# A helical minibinder against SigV

The starting design is a helical binder of 93 residues, set against the RNA polymerase sigma factor SigV from Clostridia. All structures and binding effects here are computed, and none has been measured.

Target sequence: MSAIDKETFCKLVKEYTPNMYRLSFGILHSKADAEDAVGEGILKAYENLHTLRKPERFRPWIMQITANEARKIYQKAKRVAVMEQVEEMAPAFVDDHHELWDAVMMLDVIYREVIILYFYEALPIKEIGRILRIAEGTVKSRLSRGKKQLREML

Starting binder: MSAARRAWRLAREILREEPGEEMEAALLRILFAIRGAVEGFRSREDVVREINRVLRENPGPEILREFALAAIPEYIRDPEEAERLRRLLREEE

Here is the predicted structure of the unmutated complex.
Amino acid sequence: MSAIDKETFCKLVKEYTPNMYRLSFGILHSKADAEDAVGEGILKAYENLHTLRKPERFRPWIMQITANEARKIYQKAKRVAVMEQVEEMAPAFVDDHHELWDAVMMLDVIYREVIILYFYEALPIKEIGRILRIAEGTVKSRLSRGKKQLREML
Amino acid sequence: MSAARRAWRLAREILREEPGEEMEAALLRILFAIRGAVEGFRSREDVVREINRVLRENPGPEILREFALAAIPEYIRDPEEAERLRRLLREEE
């Protein structure tokens, strides 16, 4: 028995699509790939709606599915040209509203994903570890390294 | 000058020194929380909740609150929205 009905699912997906896209773009550094990850994430979430046991768990649940899809795409792209992907980052329009995001996008992917989940999504370190399937100590060290790099950019 | 750089300059002025690693992390959490309101993916309630969590978890909550109150107008250009958020932060005292 799923915790929410299909109508509520569609409403929440629309609400969290920007969050899913932000994480996906943070991992993939590609608009087209991020859109693919979000689309596949929504499909996977719908197919697995029965695994959501509590409505209040929707956000970490949908973010975990999204991270899984984005990382699958990332691994496929990594086998081809992961270094070129970093250099292909499209500069955002220069304005004050995007400065922190632009700096985050300059980080290596292993730092970007934890920074986005911790600072933008405000998820606890324990949840980030579950989402990314890494130890809590690894989350902490990556956050420390990512924060240091951000400071040097700002 | 970017809003983030203006916010860091403000942080140094309030602190009268460079922030240490723990203070830097707290300041970043506050900036990212405020950024969430600007980008429309956080309610004012969520922003206040996150900032108050930072205040509780770190030494020097008075300095951090002063920073948050000063940083809000750097990111939130609508003066009415900025003042509503600042009022909510003051009411948590």

The binder's first helix lies along target E99, L100 and L154. Its second places L28, R29 and F32 against target F119, and the following loop reaches target R22 and Y120. Each variant is built on and compared with the template, the best design so far. Replacements are always in the binder.

## The second helix and its surroundings

What happens with F to S at position 32, V to L at 38 and R to E at 42? Computed binding goes down, and the model finds no reliable placement for the binder. Serine cannot cover target V104, F119 and Y120 as F32 does, a plausible cause, though R42's hydrogen bond to the target Y120 backbone is also at stake.

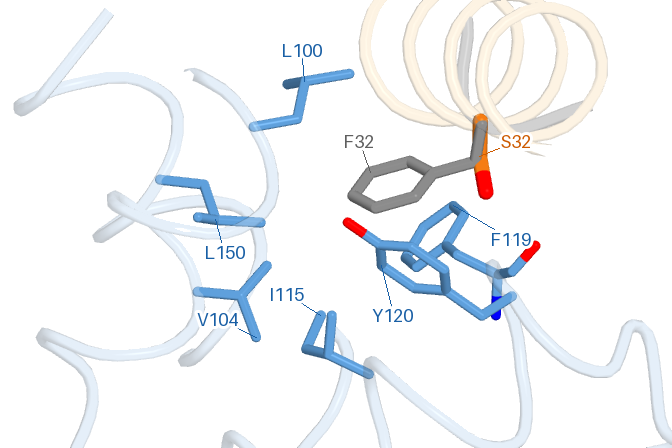
F to S at 32, overlaid on the earlier pose near target V104, F119 and Y120, with the old side chain gray, the new orange and target residues blue. The close-ups each come from a single predicted structure, whose polar contacts are dashed; the description keeps to bonds found in a majority of the models.

How about A to I at 25, R to Q at 35, R to L at 42 and R to Y at 77? Computed binding is essentially unchanged, so the template stays. I25 adds packing on target Y118, F119 and K147, while L42 gives up the bond to target Y120 and Y77 trades a salt bridge with target D96 for a hydrogen bond. Gains and losses may cancel.

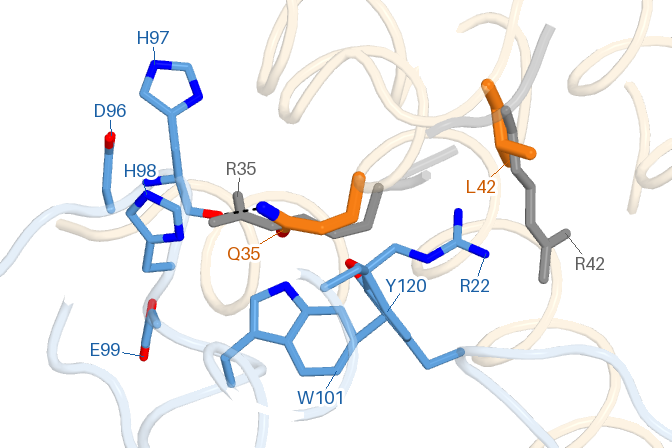
R to Q at 35 and R to L at 42, near target R22, H97, W101 and Y120.

What do A to D at 25, R to K at 29 and G to N at 36 bring? This variant far outperforms the start in silico and becomes the template. D25 forms a salt bridge with target K147, and both D25 and K29 hydrogen-bond to target Y118. N36 bonds to target R22 and the Y120 backbone, where glycine had no stable contact. These matched polar groups probably help, but their shares cannot be separated.

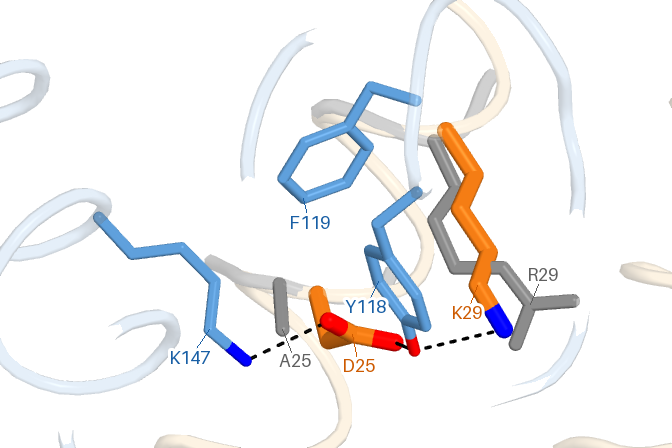
A to D at 25 and R to K at 29, with target Y118, F119 and K147.

## The flanking helices and the loop

Does Y to Q at position 75, in the fourth helix, matter? Computed binding goes up, and Q75 is carried forward. The tyrosine only grazes target L100 and the glutamine has no lasting contact, so local contacts do not explain the gain. The binder's N terminus does make new contacts with target E99 and M153.

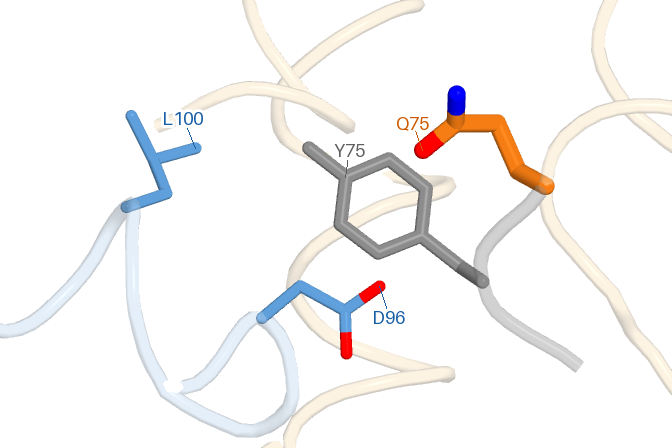
Y to Q at 75, near target D96 and L100.

What follows from M to R at 1, A to E at 3, R to D at 5 and K to R at 29? The variant is far less likely to bind, by the model. The pose shifts, and positions 1, 3 and 5 lose their hold on the target around E99, M153 and L154. Two new acids near target E99 may be unwelcome, but R29 also lacks lysine's bond to target Y118.

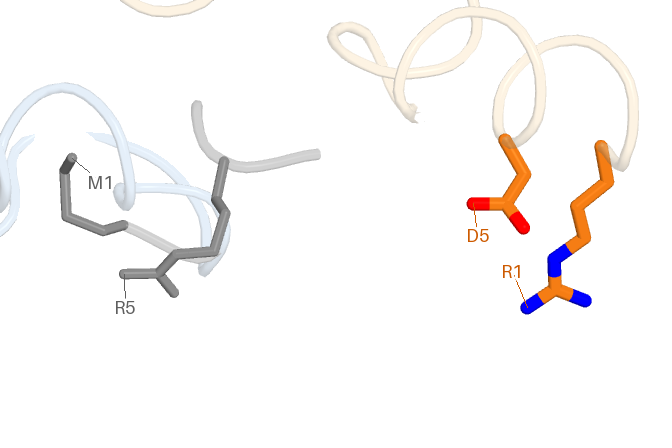
M to R at 1 and R to D at 5, with the old binder overlaid on the new pose and no target residue near enough to draw.

And R to D at 35, E to Q at 39, F to K at 41 and R to E at 44? Together they are computed to be favorable, and all four enter the template. Position 35 exchanges a bond to the target D96 backbone for one to Y120. Position 39 leaves the target's H97 to W101 stretch and bonds to R22 and Y120. K41 rests on target P18 and R22, while E44 makes no stable contact. The polar network around target Y120 may account for the gain.

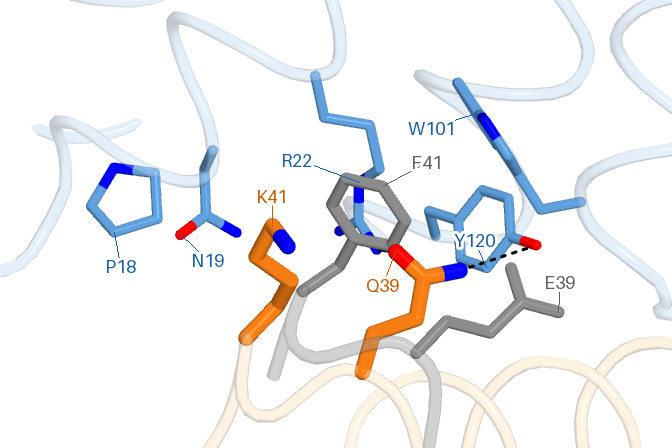
E to Q at 39 and F to K at 41, near target P18, R22 and Y120, with the old binder overlaid on the new pose.

How does the template take M to R at 1, W to Y at 8, D to N at 35 and K to R at 41? Computed binding falls sharply. N35 keeps the bond to target Y120, but R41 brings its positive charge close to target R22, and binder A4 and L31 lose target L100. Repulsion and lost packing are both candidates.

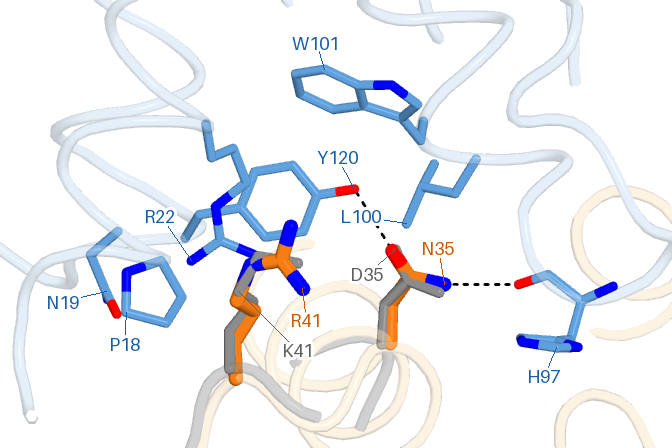
D to N at 35 and K to R at 41, near target R22, L100 and Y120.

What of M to L at 1, A to S at 4, R to N at 5 and Q to E at 39? This variant underperforms in silico. L1 gains packing on target M106, but S4 leaves target L100 and N5 loses the bond to the target M153 backbone. E39 forms a salt bridge with target R22 yet drops the bond to Y120, so a new charge pair need not mean a net gain.

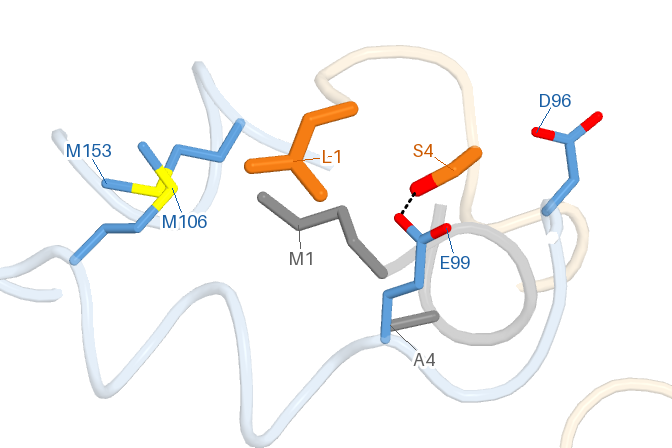
A to S at 4 and M to L at 1, near target E99 and M106, with the old binder overlaid on the new pose.

## The face toward target Y118, F119 and Y120

What does D to I at position 35 do alone? It is computed to be strongly unfavorable. Aspartate packs on target L100 and Y120 and hydrogen-bonds to the tyrosine. Isoleucine only brushes them, and binder A4 and L31 also lose L100. The site appears to need a polar group that fits.

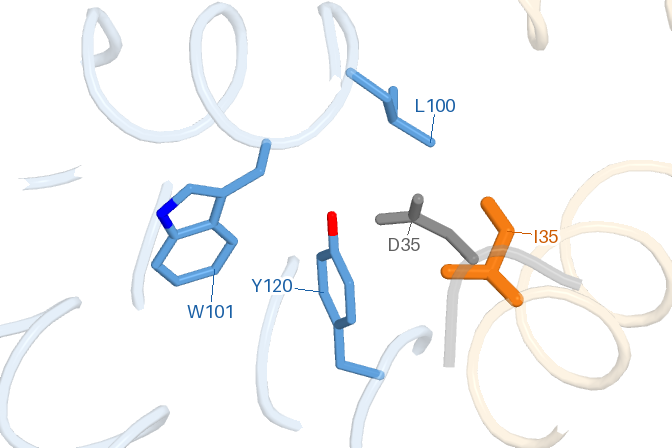
D to I at 35, with target L100, W101 and Y120.

And N to L at position 36? Computed binding goes down. Leucine is similar in size and packs on target Y120, but cannot make the amide's bonds to target R22 and the Y120 backbone. Binder Q39 and K41 lose contacts too, suggesting that N36 steadies its neighbors.

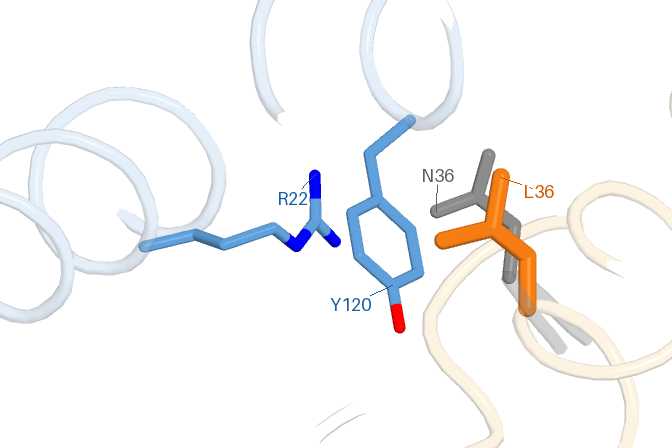
N to L at 36, with target R22 and Y120.

Where do M to R at 1, N to G at 36 and K to R at 41 lead? By the model, binding becomes much less likely. Glycine forfeits both of N36's bonds, and R41 again puts like charge beside target R22. R1 has no stable contact, although every variant carrying it fares much worse, so its role remains open.

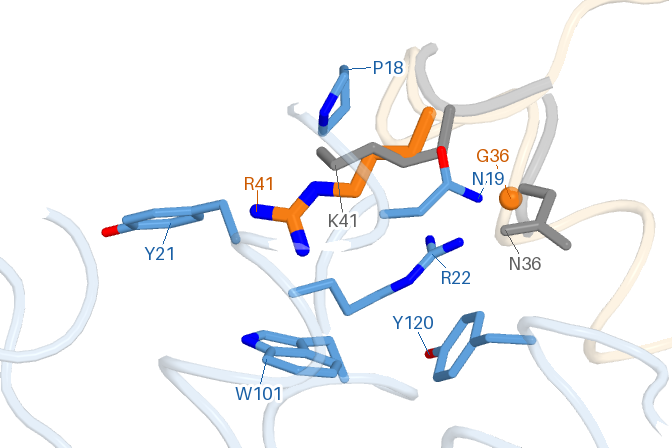
K to R at 41 and N to G at 36, near target P18, R22 and Y120.

What comes of K to Y at 29, F to A at 32, R to Q at 42 and R to Y at 53? The variant underperforms badly in silico. In the template, F32 contacts target L100, V104, I115, F119, Y120 and L150, whereas alanine reaches only F119 and Y120. Positions 25 and 29 also lose their bonds to target Y118. These losses probably outweigh removing R42's charge from beside target R59.

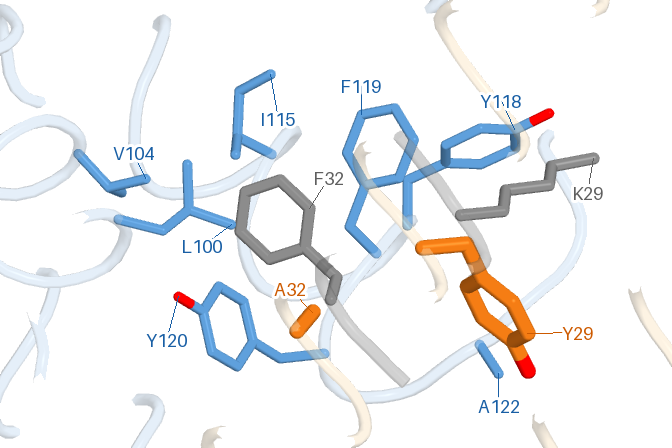
F to A at 32 and K to Y at 29, near target V104, I115, Y118, F119 and Y120.

Do A to V at 3, E to D at 24 and D to E at 25 make a difference? They are computed to be unfavorable. The salt bridges to target R151 and K147 survive, but binder A4 and L31 lose target L100. Altered side-chain lengths may nudge the helices, though the contacts give no firm explanation.

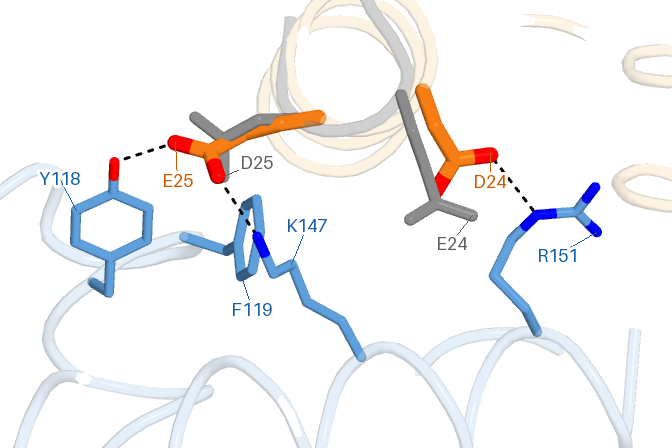
D to E at 25 and E to D at 24, with target Y118, K147 and R151.

What about L to M at position 28? Computed binding holds about level, and leucine stays. Methionine keeps the packing on target F119 and K147 and adds R151, so either flexible hydrophobic side chain seems to fit.

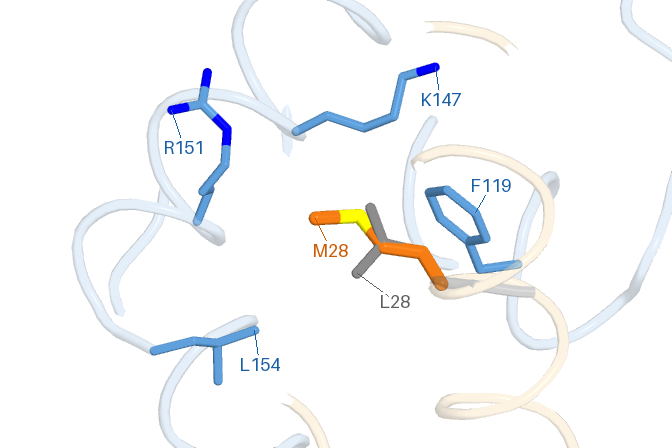
L to M at 28, with target F119, K147 and R151.

How do R to Q at 5, F to L at 32 and K to E at 41 fare? Computed binding drops steeply. Q5 and E41 retain their predecessors' contacts, while L32 fails to reach target V104, I115 and L150. An underfilled pocket is the likeliest reading, although the charge changes could contribute.

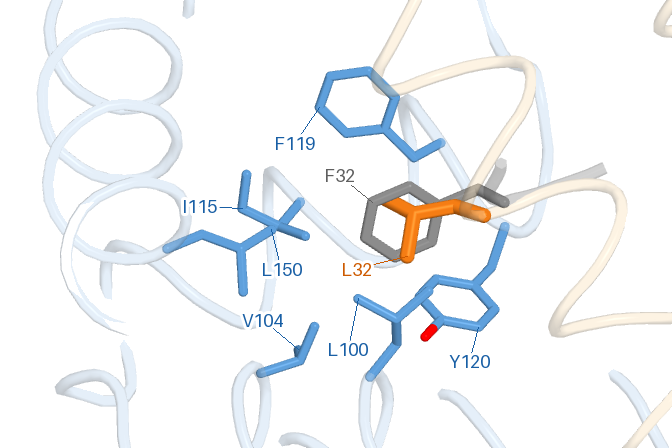
F to L at 32, with target L100, V104, I115, F119, Y120 and L150.

What is the effect of S to D at 2, D to F at 25, L to F at 31 and Q to N at 39? This variant is much less likely to bind, by the model. F25 packs broadly but surrenders the salt bridge to target K147 and the bond to Y118. The shorter N39 no longer bonds to target R22 or Y120. Extra packing seemingly cannot repay these polar losses.

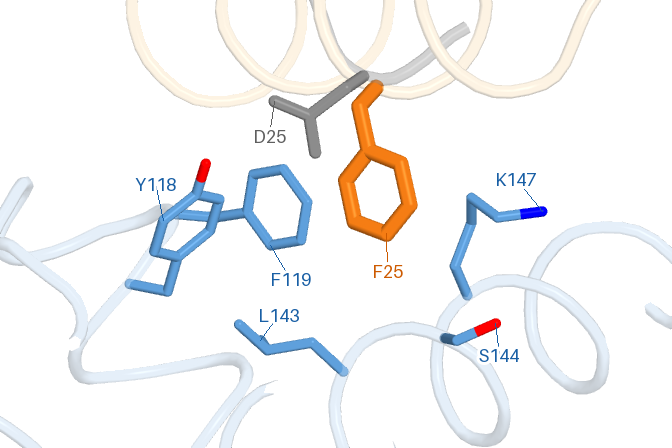
D to F at 25, with target Y118, F119, L143 and K147.

## The first helix

Does A to P at position 4 change things? It performs about like the template in silico, and alanine stays. Proline keeps target L100 and adds E99 and L154. It is probably tolerated because a helix's first turn does not need the backbone NH that proline lacks.

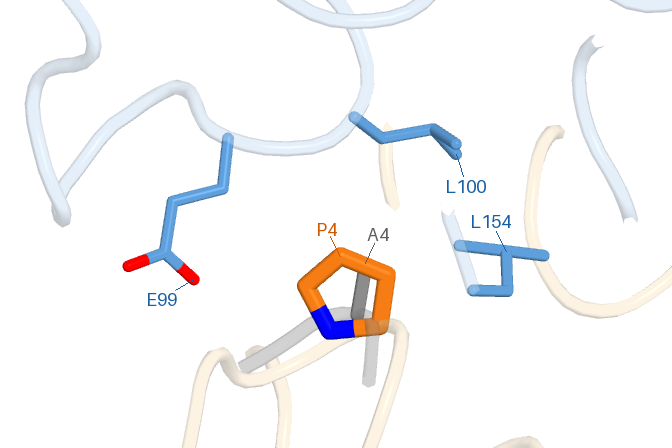
A to P at 4, with target E99, L100 and L154.

## What SigV asks of a binder

The best design carries D25, K29, D35, N36, Q39, K41, E44 and Q75. It far outperforms the start in silico, and its interface is predicted with confidence.

Final binder: MSAARRAWRLAREILREEPGEEMEDALLKILFAIDNAVQGKRSEEDVVREINRVLRENPGPEILREFALAAIPEQIRDPEEAERLRRLLREEE

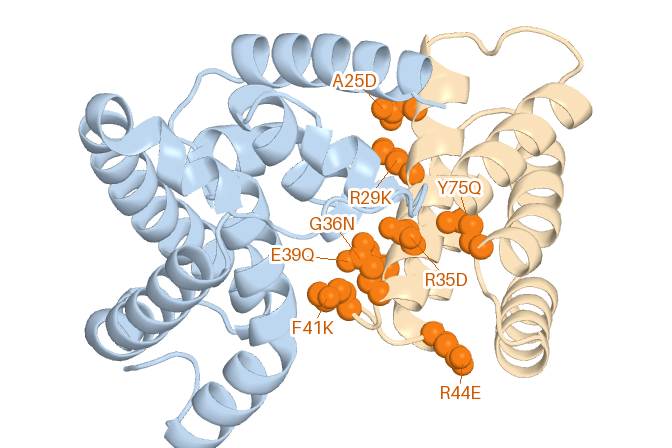
The final complex, with the target pale blue, the binder pale orange and side chains that differ from the start as orange spheres.

The predictions favor a large aromatic side chain at binder position 32, filling the pocket around target V104, I115, F119 and L150, with leucine or methionine at 28. Polar partners surround this core: E24 for target R151, D25 for K147 and Y118, K29 for Y118, and D35, N36 and Q39 for the region of Y120 and R22. Binder A4 and L31 cover target L100, while R5 and W8 rest on L154.

The predictions argue most directly against hydrophobic replacements at 35 and 36, each tested alone. Evidence from combined replacements also discourages shrinking F32, placing arginine at 41 beside target R22, and loosening the first helix.